# Reshaping a nanobody's interface with a bacterial methyltransferase

The nanobody covered a patch of loops and helices on a putative bacterial methylated DNA-protein cysteine methyltransferase, where exposed backbone and small nonpolar residues lay among charged side chains.

Target sequence: MPKSSAFIQIKQGVLEITSQIPVGRITTYNAIGEHLNVMARHVAYILATLNFEEQQKFPWYRVVADQGIITVGKLNSRYLAQIQHLKQEGIELAAKNHVENFNELFCSPVQLVSWNHSTKHYLDDLDDLDS

Starting nanobody: DVQLQESGGGLVQAGGSLRLSCAASGSVSLSDLAGWWRQAPGKEREFVARILNSKSTRLADSVKGRFTISIDSAENTLALQMNRLKPEDTAVYYCFANDGGDYWGQGTQVTVSS

A model of the two together, with the target as the first chain:
Amino acid sequence: MPKSSAFIQIKQGVLEITSQIPVGRITTYNAIGEHLNVMARHVAYILATLNFEEQQKFPWYRVVADQGIITVGKLNSRYLAQIQHLKQEGIELAAKNHVENFNELFCSPVQLVSWNHSTKHYLDDLDDLDS
Amino acid sequence: DVQLQESGGGLVQAGGSLRLSCAASGSVSLSDLAGWWRQAPGKEREFVARILNSKSTRLADSVKGRFTISIDSAENTLALQMNRLKPEDTAVYYCFANDGGDYWGQGTQVTVSS
Repeated sequence: MPKSSAFIQIKQGVLEITSQIPVGRITTYNAIGEHLNVMARHVAYILATLNFEEQQKFPWYRVVADQGIITVGKLNSRYLAQIQHLKQEGIELAAKNHVENFNELFCSPVQLVSWNHSTKHYLDDLDDLDS
Repeated sequence: DVQLQESGGGLVQAGGSLRLSCAASGSVSLSDLAGWWRQAPGKEREFVARILNSKSTRLADSVKGRFTISIDSAENTLALQMNRLKPEDTAVYYCFANDGGDYWGQGTQVTVSS
């Protein structure tokens, strides 16, 4: 296992919070970043660079930008995949890539952590992430 | 104990109707986020419908115009009215609710014969 790597500890924190977002709910890169005392862009980078196995295990698509914005990158197939995943959970965009009902769907990381100890099994089932 | 219990599944002819019900017990509230997912044999579980704050509904494209979701606050039950059923609607239907955590029912089988 790698030791003392700040990136690995930050990644584990991001994935722990992300795994606790309920079906049909969302949070933001900035909210996670404030909770972990890291920049929102670092949270976005971590979630954007998940490998295929991690993408299948973690609901990365439930994390969006502030105000419910789903950022668009040219040639970014993850944007289309994110929208499709959200739609499959009954979450639609209103206009200009804004999540409809954002304020009602939003969950803060503090709420997520306090609500759900059952995600412990989900995290325990992960392969070692030291690679 | 079971916190969400589905009922109303069964066998129905194509073109027919069924009404699924989901009773929430204990401290589980249906008033925040509640809905229905389904899983056909050999397929991944897919979204069917949800209701947000007992008001805002969303349905999957494949069931729009045929299915309706509603909450009965007095009975603390979630319902899914399914009209003009097709063989493609055959699946196990799962109730879910989010009231500070995820709650899922056991599922009820719906089989639509041609």

Both the structures and the effects on binding were computed, not measured. Each mutant was built from and compared with the incumbent, the best design so far. Numbering runs sequentially along each chain rather than following an antibody scheme.

## 1. N98->S

In the binder's CDR3, N98 lay against target P22 and R25 and hydrogen-bonded to the latter. Serine was predicted to be tolerated, without displacing the incumbent. It only grazed P22, suggesting that the asparagine's contacts were dispensable.

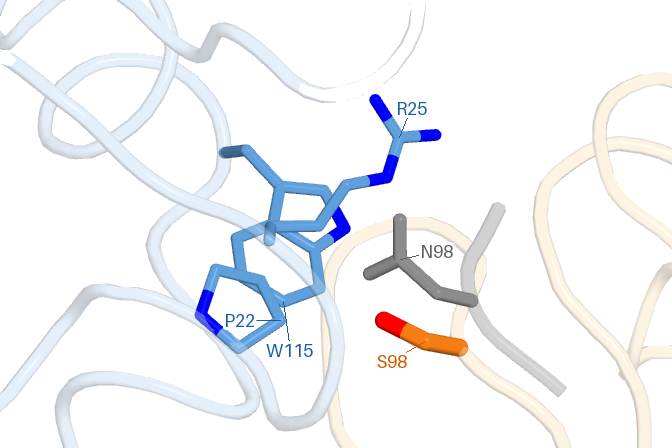
N98->S, with the old side chain in gray, the new in orange, and target P22, R25 and W115 in blue. In every panel, a dashed line is a polar contact in that particular model; the text counts only contacts that most of the models share.

## 2. L52->Y

L52, in CDR2, nestled against target N101, E104 and L105. The tyrosine mutant ranked lower. It could not be placed reliably, perhaps because the ring was too large for the leucine's niche.

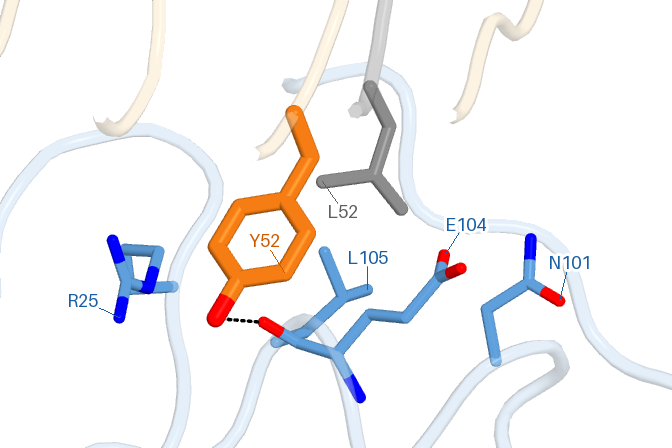
L52->Y beside target R25, N101, E104 and L105.

## 3. D32->W and D102->V

CDR1's D32 brushed target R25, while CDR3's D102 met target P22 and hydrogen-bonded to the V23 backbone. Together, the swaps were expected to reduce affinity sharply. No dependable pose emerged; either added bulk or the loss of polar groups could have been responsible.

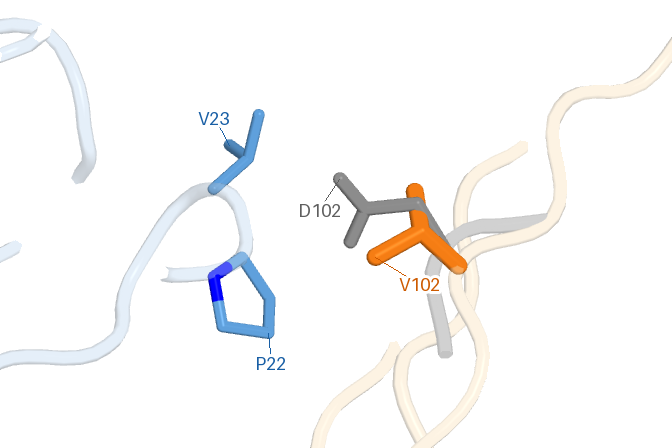
D102->V laid onto the incumbent's pose, near target P22 and V23.

## 4. N98->H

Histidine replaced the asparagine that contacted target P22 and R25. The mutant ranked about level, so the incumbent stayed. In a shifted pose, H98 rested on target P22 and W115. A new salt bridge from binder D32 to target R25 may have helped offset the lost contacts.

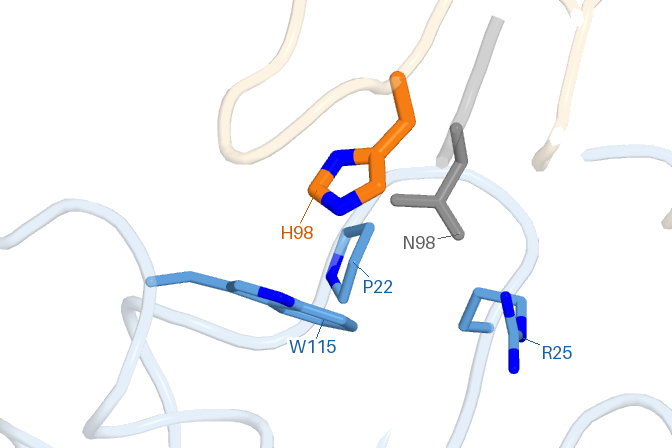
N98->H with target P22, R25 and W115.

## 5. L33->R and G100->L

Binder L33 sat against target G24 and R25, and binder G100 skimmed target W115. This pair scored far below the incumbent and gave no reliable pose. Arginine might have been repelled by R25, though neither swap was tested alone.

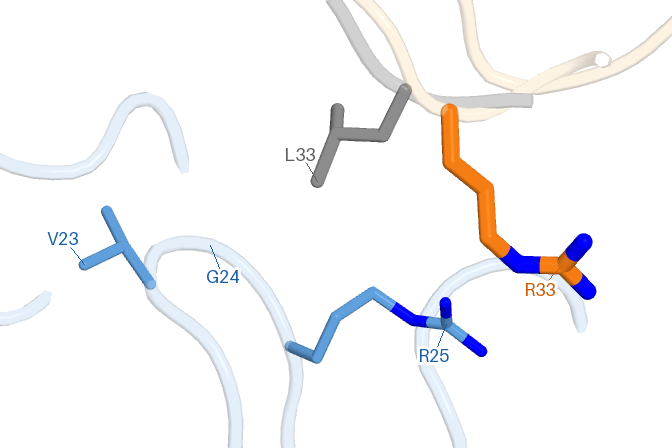
L33->R near target V23, G24 and R25.

## 6. R58->K

R58, in CDR2, leaned on target G90 and E92 and formed a salt bridge with target E100. Lysine was predicted to be neutral and was not kept. The pose shifted and K58 paired with both glutamates, suggesting that one long cation could stand in for another.

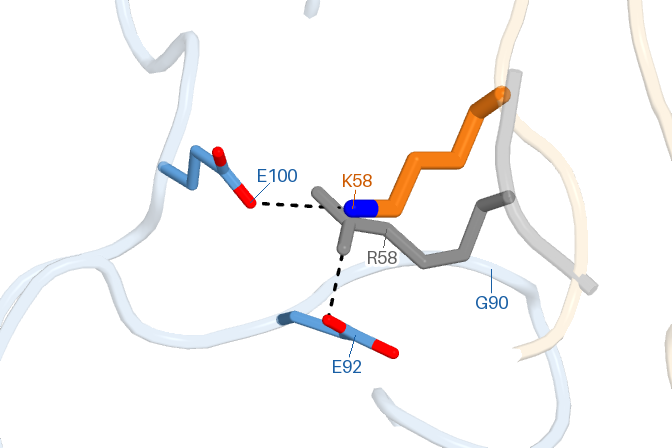
R58->K facing target G90, E92 and E100.

## 7. R58->H and N98->M

These swaps removed the arginine that paired with target E100 and the asparagine bonded to target R25. The combination was predicted to be severely damaging. With no trustworthy pose, contacts could not explain why.

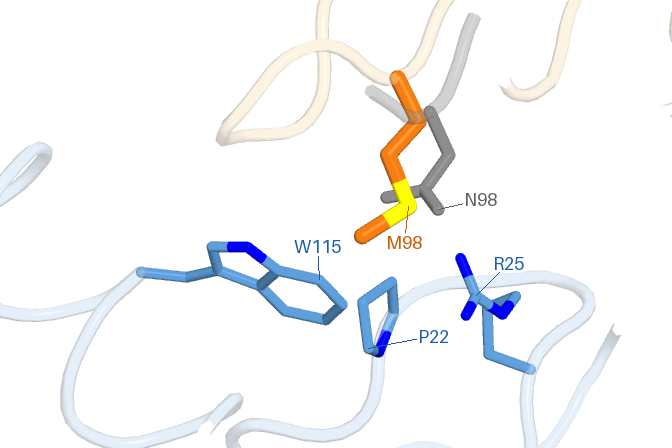
N98->M beside target P22, R25 and W115.

## 8. R58->Y

Tyrosine replaced the arginine spanning target G90, E92 and E100. This swap was expected to enhance affinity greatly, and the mutant became the incumbent.

The ring lay across target G90, I91 and E92, and binder S56 gained a hydrogen bond to target N101. The salt bridge disappeared, as did some packing by binder L33 and W37. A broad, rigid ring probably suited this loop better than a flexible cation, since exposed salt bridges must compete with water.

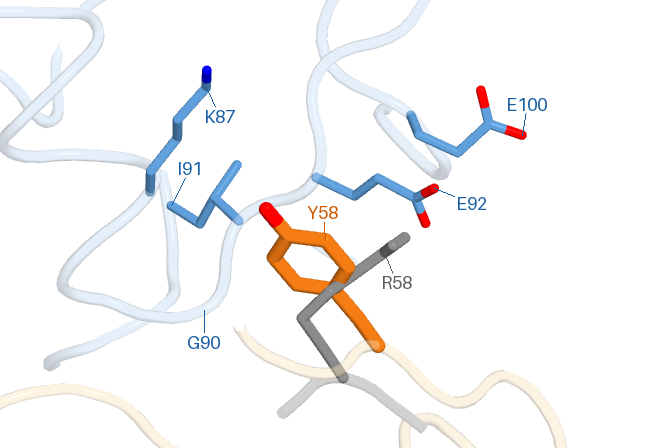
R58->Y among target K87, G90, I91, E92 and E100.

## 9. Y58->G and D102->P

Binder Y58 covered target G90 through E92, while binder D102 engaged target P22 and V23. The double mutant ranked far lower, and its placement was uncertain. Losing the ring was a likely cost, and proline may also have distorted CDR3.

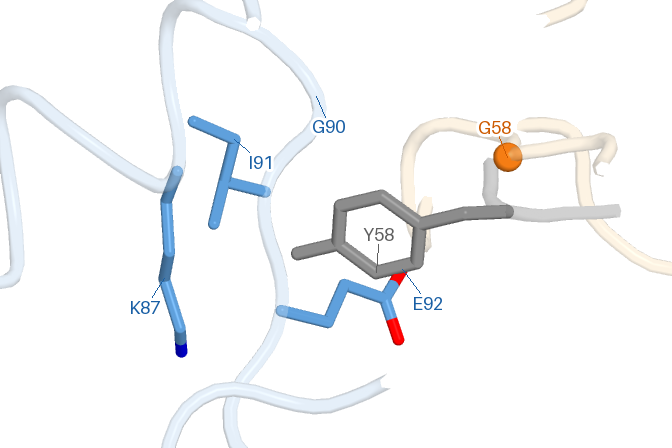
Y58->G with target K87, G90, I91 and E92.

## 10. D32->V and L33->G

In the incumbent, D32 had no stable contact, and L33 only grazed target G24, R25 and L105. Swapping both was predicted to be highly damaging. V32 reached target W115 in a shifted pose, G33 held no steady contact, and binder W37 and F47 lost contacts with target Q88. The leucine may have helped seat the binder, although the valine could share the blame.

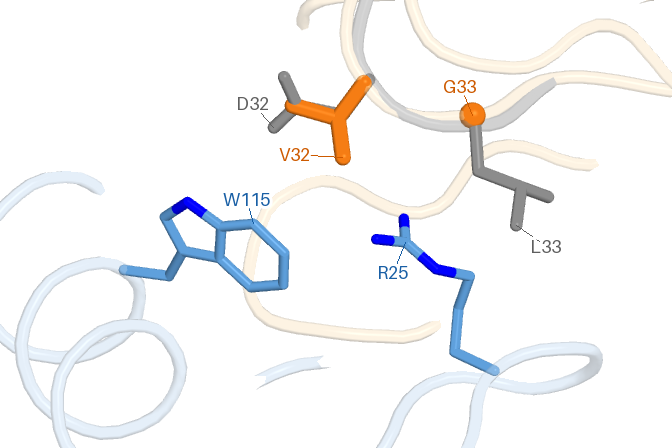
D32->V and L33->G near target R25 and W115, with the old binder laid onto the new pose.

## 11. Y58->H

Histidine took the place of the tyrosine lying on target G90, I91 and E92. It scored far below the incumbent. H58 made only glancing contact with G90 and E92, suggesting that a smaller, more polar ring could not cover the loop.

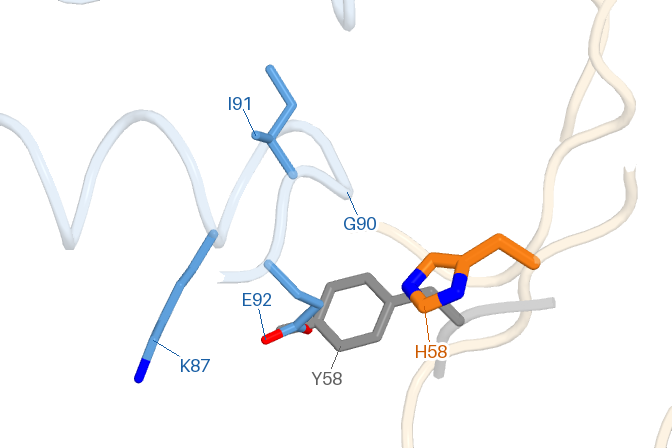
Y58->H beside target K87, G90, I91 and E92.

## 12. Y58->R and G101->F

Binder Y58 rested on target G90 through E92, and binder G101 brushed target T119. A large reduction in affinity was expected from these swaps. R58 formed salt bridges with target E92 and E100, and F101 met target W115, while binder D102 lost hold of target V23. Undoing the tyrosine swap could account for the drop, leaving the phenylalanine's effect unclear.

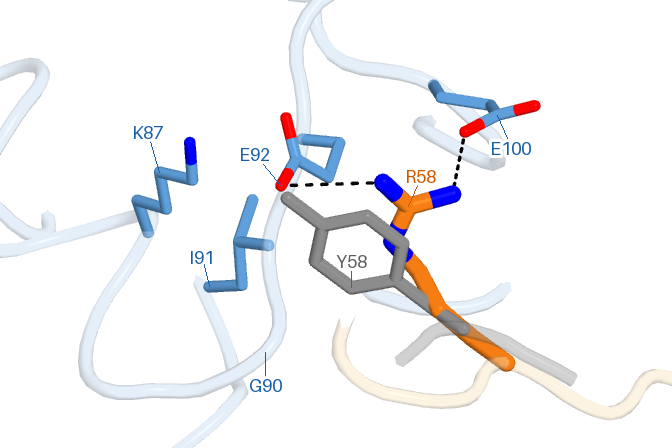
Y58->R with target K87, G90, I91, E92 and E100.

## 13. L33->V

Valine shortened the leucine that lightly touched target G24, R25 and L105. The mutant ranked far lower and had no convincing pose. Such faint contacts did not explain the penalty, though leucine's reach may have helped shape CDR1.

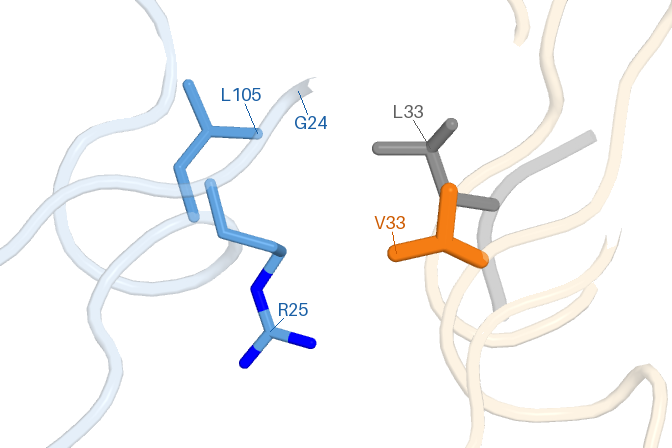
L33->V near target G24, R25 and L105.

## 14. K55->G and D102->S

CDR2's K55 had no lasting target contact, whereas binder D102 touched target P22 and V23 and bonded to the latter's backbone. The pair was predicted to be advantageous and became the incumbent.

G55 likewise made no steady contact, and S102 only skimmed P22. However, binder L33 settled against target G24 and R25, and binder S54 gained a backbone hydrogen bond to target E104. Glycine may have let CDR2 adjust, but neither swap could be credited alone.

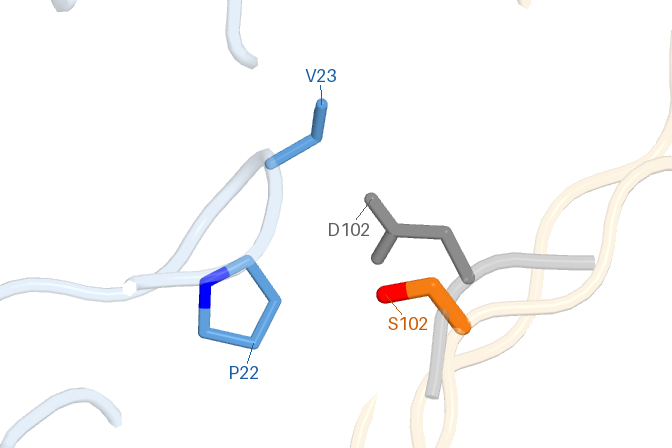
D102->S beside target P22 and V23.

## 15. N98->W and G100->D

Binder N98 contacted target P22 and hydrogen-bonded to target R25, while binder G100 grazed target W115. The mutant scored far below the incumbent, with no reliable placement. Tryptophan may have crowded the site, or aspartate may have restricted the loop.

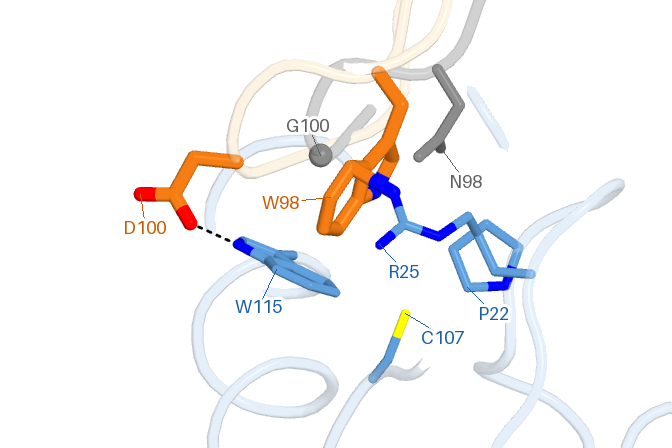
N98->W and G100->D with target P22, R25, C107 and W115.

## 16. R50->A

R50, in CDR2, pressed against target G90 and hydrogen-bonded to its backbone. Alanine was expected to reduce affinity greatly. The pose was unresolved, plausibly because a methyl group could supply neither the reach nor the bond.

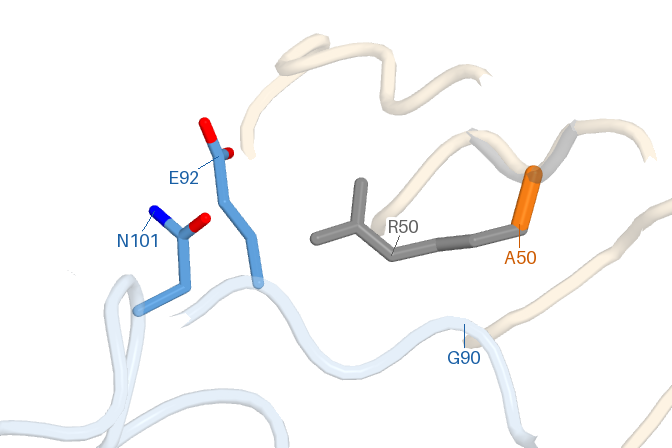
R50->A laid onto the incumbent's pose, near target G90, E92 and N101.

## 17. S56->R

CDR2's S56 hydrogen-bonded to target N101. With arginine there, the design ranked far lower. R56 merely brushed target E100 and N101, and the pose shifted, pulling binder Y58 off target G90 and I91. The long side chain probably could not fit where serine had.

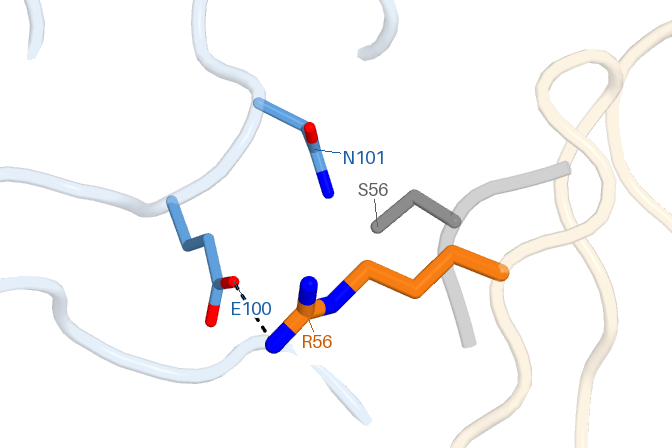
S56->R beside target E100 and N101.

## What the target wants from a binder

The best design carried K55->G, R58->Y and D102->S. It ranked far higher than the start and had a confidently predicted interface.

Final nanobody: DVQLQESGGGLVQAGGSLRLSCAASGSVSLSDLAGWWRQAPGKEREFVARILNSGSTYLADSVKGRFTISIDSAENTLALQMNRLKPEDTAVYYCFANDGGSYWGQGTQVTVSS

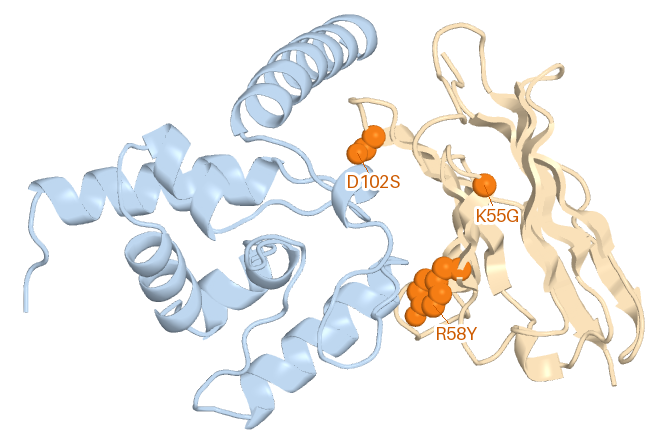
The final complex, with the target in pale blue, the binder in pale orange and the changed side chains as orange spheres.

The predictions favored a CDR2 with tyrosine at 58 to cover target G90 through E92, arginine at 50 to reach the G90 backbone, and leucine at 52 against target N101, E104 and L105. Small polar serines at 54 and 56 supplied hydrogen bonds. Glycine at 55 and serine at 102 were favored as a pair.

Against the target's P22 to R25 loop, they favored leucine at binder position 33, while 98 accepted asparagine, serine or histidine in the starting design. Framework W37, F47 and W104, along with CDR3's F96, added aromatic packing around target V23 and Q88 through G90, but were never varied.

The predictions argued against shortening binder L33 or R50, putting tyrosine at 52 or arginine at 56, and trading Y58 for a smaller ring or a salt bridge.